Designing a minibinder against a Devosia DUF306 domain-containing protein

The residue to look at first on this target, a DUF306 domain-containing protein from Devosia, is a loop phenylalanine beside a stretch of glycine-rich strands. The starting binder, 74 residues with three helices and a C-terminal tail, gathers several hydrophobic side chains around it. All structures and binding changes here are computational predictions, not experimental observations.

Target: MLSRTLLSLAALALLSIPAAADGDPLADLIGTNWQLAALDGAPVDTKVTSTLVISADSIGGNGGCNTYGGNLAATPDGIDITEVFSTMMACDGLAQEQAFFAALEATDGFAIVDGNLHLLEGDTIVAEFTPGS

Starting binder: QKEREERARRMLENFIRNLKEDLEQIKDEKQKEALKKFIELIEKNLEELVKLGFKEMKEFFKEKGDLDIFFVPV

Folding the sequences together gives this model.
Amino acid sequence: MLSRTLLSLAALALLSIPAAADGDPLADLIGTNWQLAALDGAPVDTKVTSTLVISADSIGGNGGCNTYGGNLAATPDGIDITEVFSTMMACDGLAQEQAFFAALEATDGFAIVDGNLHLLEGDTIVAEFTPGS
Amino acid sequence: QKEREERARRMLENFIRNLKEDLEQIKDEKQKEALKKFIELIEKNLEELVKLGFKEMKEFFKEKGDLDIFFVPV
Repeated sequence: MLSRTLLSLAALALLSIPAAADGDPLADLIGTNWQLAALDGAPVDTKVTSTLVISADSIGGNGGCNTYGGNLAATPDGIDITEVFSTMMACDGLAQEQAFFAALEATDGFAIVDGNLHLLEGDTIVAEFTPGS
Repeated sequence: QKEREERARRMLENFIRNLKEDLEQIKDEKQKEALKKFIELIEKNLEELVKLGFKEMKEFFKEKGDLDIFFVPV
């Protein structure tokens, strides 16, 4: 116990570098709302609305046909989106929705470029969003 | 455990909010009624749902709901 406690205190002191969360760009995204503009570099169908609402540890919105939610976590190298779930209604937007959910699950990072949100898989942009209302 | 339940509550409350916004956009009466019942099911059982894991929530909705939930494979 004492030797583990000393090692833990020493490790905590060495790891007491400010957590990425304090200067983390993800913190600035909390409470923001986005509208999907492109998937894999191709503009989406303007008749199908896909949205992304970002919360501290979750995401959600409408994928095109269905209301969805998902888990959001910060990682050392970016972000992770997991456990995406939705209702199961069918509509004309279902193909876009399925591609959008696949892009969400593939995401490991993000960037803000000229006020637009990009979701990334490695160096590849998998989804692009404009600010929502 | 308390932290996990608080995250689940926030996620479900956000999901309910998004469901209610989508409900306002639905024109098909059968779909609208089904979604209303789904929202009511979540709201009525929120305290139970926040204690469940992801798999157990799926089973809950299969047993009690008229709407299925899709879980995107990881």

That phenylalanine is target F85, contacted by binder M11 and F15 from helix 1, F54 from helix 3, and I69 and F71 from the tail. Each design changes the best binder so far, the working design, and is compared with it.

The F54→L variant's predicted affinity is higher than that of the starting binder. In helix 3, the phenylalanine lies against target E83 and F85, while leucine keeps only E83. A lost contact doesn't explain a gain, though the smaller side chain may fit more easily. This becomes the working design.

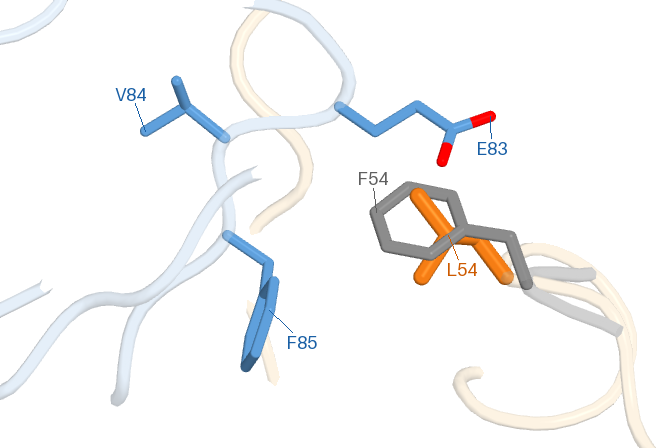
F54→L near target E83, V84 and F85, with the old side chain gray, the new one orange and target residues blue. Here and below, any dashes link polar atoms that lie close in one sampled model; the discussion ignores those that don't recur across predictions.

Once M11→Q is made, binding is expected to decrease. This helix 1 methionine rests on target F85, whereas glutamine sits against target S58 and hydrogen bonds to the D57 backbone. The polar bond seems a poor trade for nonpolar contact with the ring, and M11 stays.

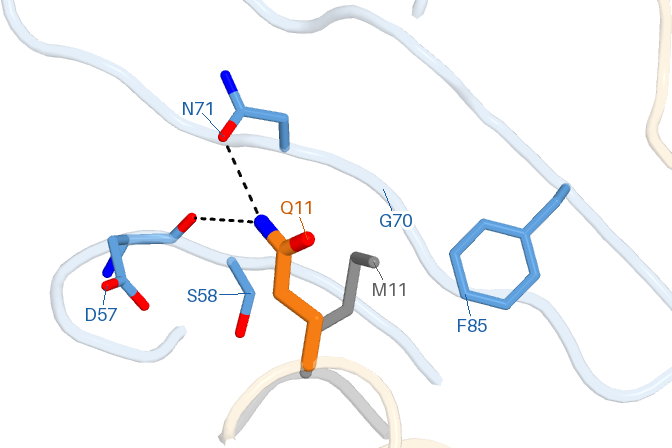
M11→Q near target D57, S58 and F85.

With F15→A and L54→F, the binder is predicted to rank far below the working design. Binder F15 spans target T67, Y68 and F85, which alanine is too short to do. The variant can't be placed reliably on the target, and since the earlier change at 54 is also undone, the loss can't be assigned to alanine alone.

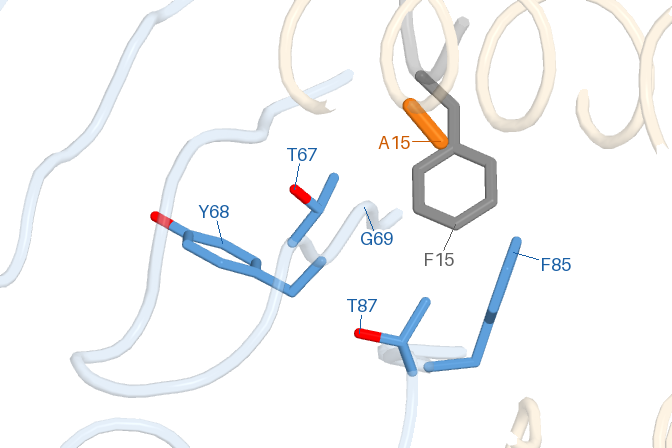
F15→A near target T67, Y68 and F85.

What is modeled next is N14→Y, and it appears to impair binding severely. The helix 1 asparagine hydrogen bonds to target S55 and S58; tyrosine instead leans on V53 and S55. The binder shifts, its F38 leaves target T87, and its V72 replaces F70 as the backbone partner of target S86. The ring may be too bulky here.

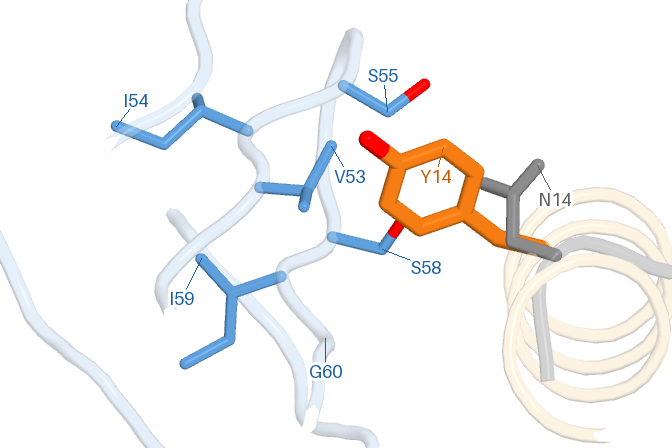
N14→Y near target V53, S55 and S58.

The I26→L variant's computed affinity is about the same as the working design's. Either side chain, in the loop after helix 1, only grazes target M89, so there is probably little to gain or lose by moving the branch. I26 stays.

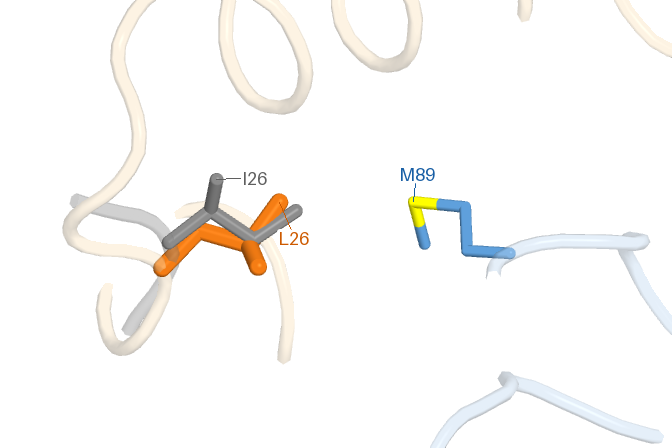
I26→L near target M89.

Once L19→S is introduced in helix 1, binding is expected to weaken. Leucine sits against target T67, which serine hardly reaches. Binder N18 gains contact with target G61, and binder Q31 bonds to the target A90 backbone, but these apparently don't replace the lost packing.

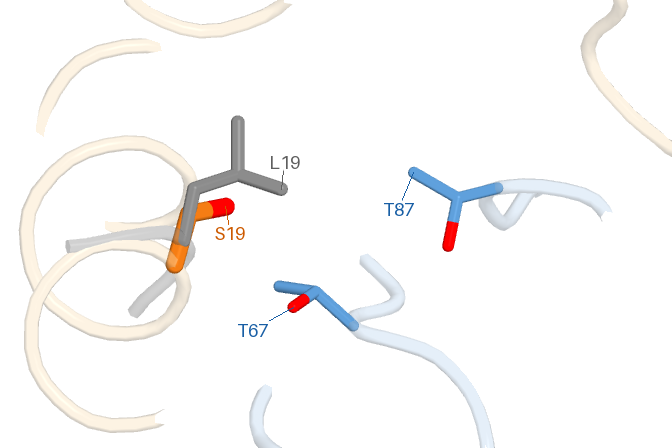
L19→S near target T67 and T87.

With F70→V, predicted binding is roughly level with the working design. Both tail residues make a backbone hydrogen bond with target S86 and touch M88, suggesting that the aromatic ring is dispensable. New contacts from binder N18 to target G61 and binder I69 to target S86 bring no clear benefit, and F70 stays.

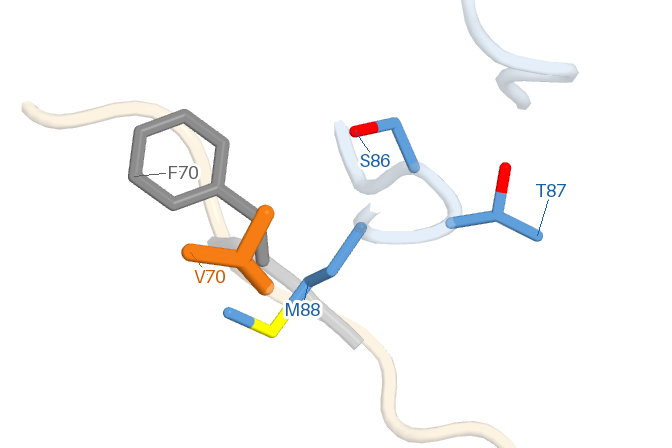
F70→V near target S86, T87 and M88.

Modeling R7→H appears to leave binding essentially unaffected. Early in helix 1, arginine lies against target D57; histidine keeps that contact and hydrogen bonds to D57 and N71. Meanwhile, the tail's backbone bonds to target V84 and S86 give way to a bond from binder V72 to S86. The gains and losses may cancel, and the change isn't kept.

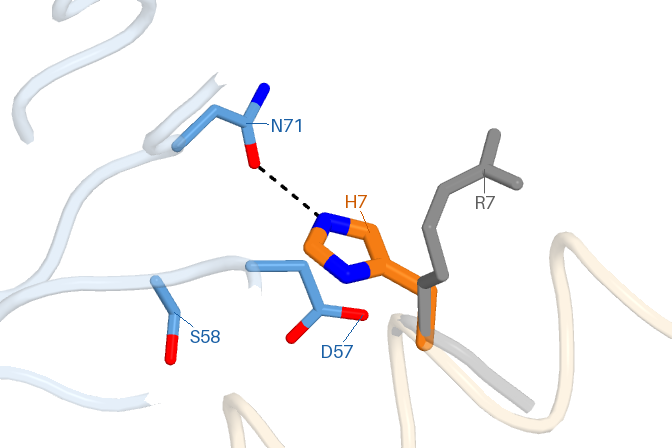
R7→H near target D57, S58 and N71.

For R10→Y, predicted affinity is lower than the working design's. This helix 1 arginine forms a salt bridge with target D57, while tyrosine settles against target S55. Losing the charge pair is the likely cost, since a neutral ring can't complement the carboxylate in the same way.

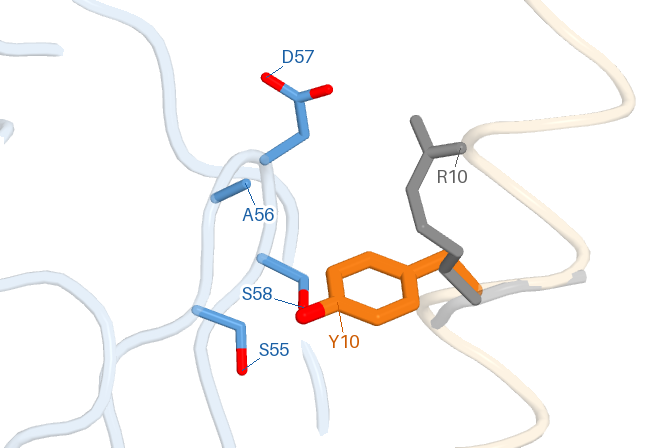
R10→Y near target S55 and D57.

Once R7→Y is made, binding is expected to fall sharply. Tyrosine keeps arginine's contact with target D57, bonds to its backbone, and both touches and hydrogen bonds to target N71. These contacts don't explain the loss, especially as histidine reaches the same residues without a penalty. More contacts need not mean a better design.

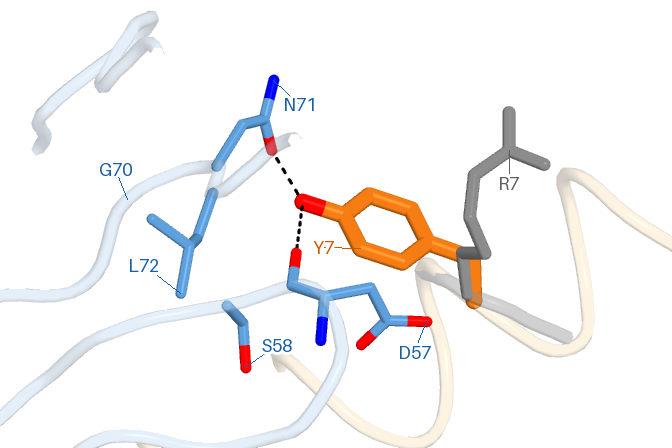
R7→Y near target D57 and N71.

With L19→T and I69→Q, the model places the binder far below the working design. Threonine still meets target T67. In the tail, isoleucine only brushes target S86 and M88, while glutamine pairs backbones with M88. The binder shifts, its F70 loses target S86 and M88 in favor of T87, and its F38 comes off T87. Threonine's lower helix propensity could contribute, but the two changes can't be separated.

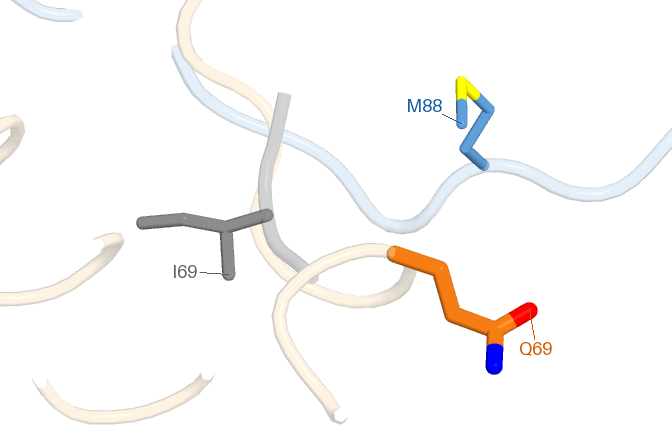
I69→Q near target M88, with the old binder overlaid on the new pose.

The next design models N18→T with L19→Q, and the pair appears to impair binding greatly. In helix 1, N18 skims target G60, G61, T67 and Y68, and L19 rests on T67. No dependable arrangement emerges for the variant. The result fits a preference for leucine over polar residues at 19, although the change at 18 could also matter.

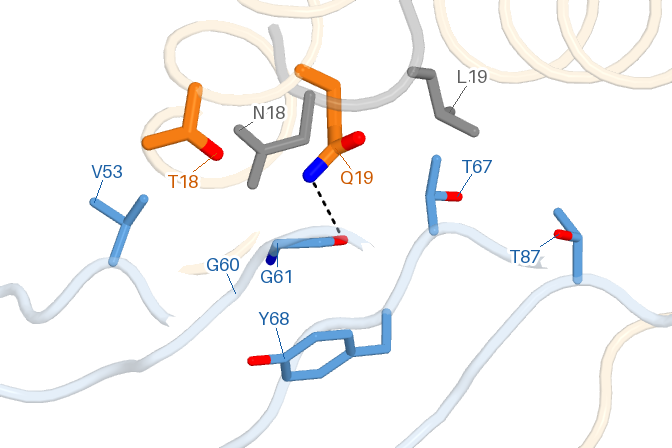
N18→T and L19→Q near target G60, G61, T67 and Y68.

For M11→I with L67→P, computed affinity is about unchanged. Isoleucine keeps methionine's contact with target F85 and adds S58, while proline gives up a faint loop contact with target M89. The tail also loses its bond to target S86 and its packing against V84 and F101. Set beside the glutamine result, this suggests that position 11 suits a nonpolar side chain. Neither change is kept.

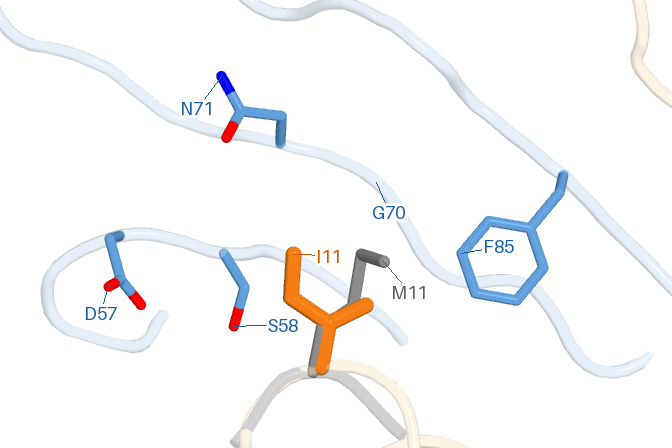
M11→I near target S58 and F85.

Once F15→L is introduced, binding is expected to drop steeply. Leucine still reaches target F85 but loses T67 and Y68, and binder V72 loses contact with target E105. This change comes alone, so it is cleaner evidence than the alanine design. Hydrophobicity seems insufficient here without the ring's reach from the target's loop to its strand.

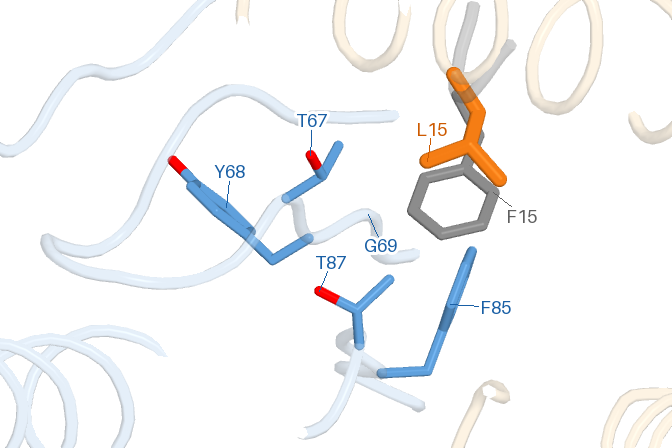
F15→L near target T67, Y68 and F85.

With R10→H and M11→E, the binder is predicted to rank far below the working design. The original residues supply the salt bridge to target D57 and packing on F85, and the variant's placement is too uncertain to read contacts from. Plausibly, mostly neutral histidine loses the charge pair while glutamate puts a negative charge near target D57 and E83. Their shares of the loss are unknown.

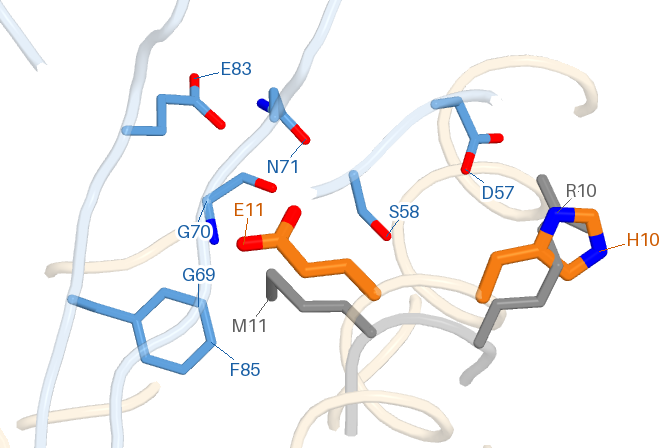
R10→H and M11→E near target D57, E83 and F85.

What is modeled here is D22→P, and it appears to weaken binding drastically. Late in helix 1, aspartate hydrogen bonds to target N62 and T67. Proline makes no lasting contact, and the binder moves. Proline can't form those bonds and also lacks the backbone NH that a helix uses, so both interface and fold may suffer.

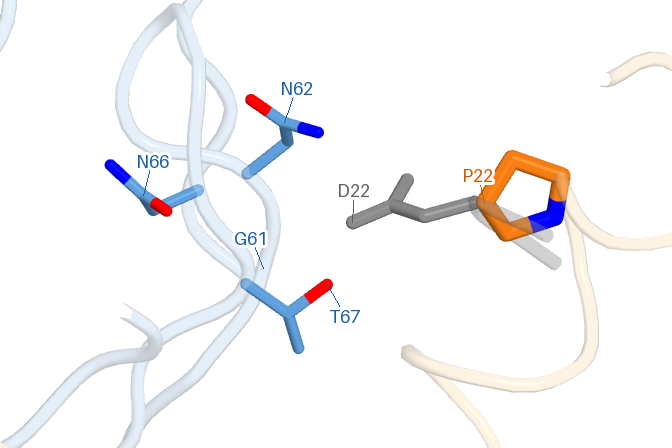
D22→P near target N62 and T67.

The I69→V variant's predicted affinity roughly matches the working design's. Glancing contacts with target S86 and M88 become equally light ones with T87 and M89. Binder V72 moves its backbone bond from target V84 to S86, replacing binder F70 there, which suggests that the tail has several comparable alignments. I69 stays.

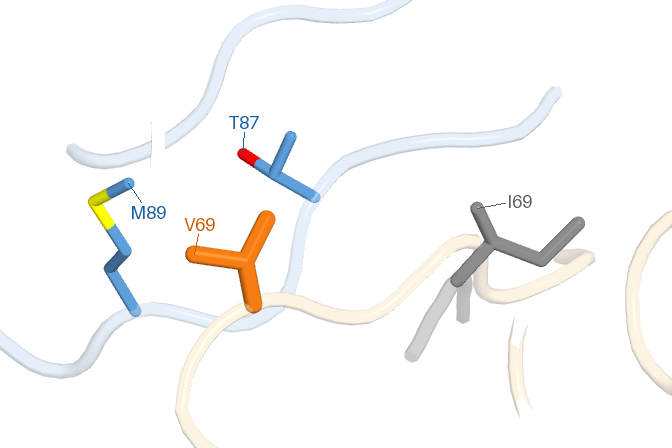
I69→V near target T87 and M89, with the old binder overlaid on the new pose.

Once N14→L and K32→R are made, binding is expected to increase. Leucine trades asparagine's hydrogen bonds to target S55 and S58 for packing against S58 and I59. Position 32, in helix 2, has no stable target contact before or after. The binder shifts, gaining a hydrogen bond from its M11 backbone to target S58, contact from L54 to target F85, and backbone pairing between I69 and target M88. Binder F38 loses target T87, and binder F70 loses target S86 and M88. Leucine may fit the strand surface where tyrosine doesn't, but neither change is tested alone, so the credit belongs to the pair. Both are kept.

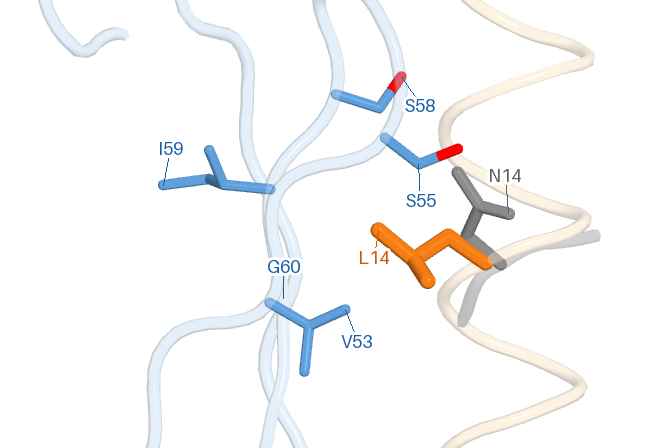
N14→L near target S55, S58 and I59.

The best design overall carries N14→L, K32→R and F54→L. It is predicted to bind better than the start, with a confidently modeled interface.

Final binder: QKEREERARRMLELFIRNLKEDLEQIKDEKQREALKKFIELIEKNLEELVKLGLKEMKEFFKEKGDLDIFFVPV

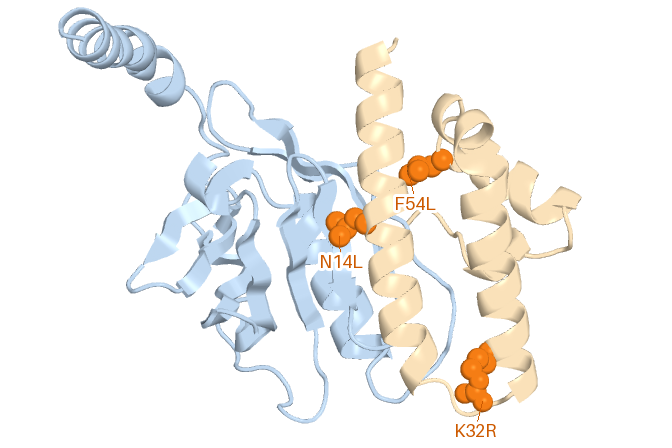
The final complex, with the target pale blue, the binder pale orange and side chains that differ from the start as orange spheres.

The predictions favor a nonpolar cluster around target F85: phenylalanine at binder position 15, reaching across to target T67 and Y68, methionine or perhaps isoleucine at 11, and leucine at 54. Along helix 1, they favor leucine at 19 against target T67, and leucine at 14, at least together with R32. Polar anchors flank this patch, with binder R10 pairing with target D57 and binder D22 bonding to target N62 and T67.

The tail seems to rely largely on backbone pairing, ending with binder I69, V72 and V74 bonded to target M88, S86 and V84, respectively. Valine at binder position 69 or 70, leucine at 26 and histidine at 7 are each tolerated without predicted gain. The predictions argue against shrinking F15, placing polar residues at 11 or 19, putting tyrosine at 7, 10 or 14, and introducing proline at 22.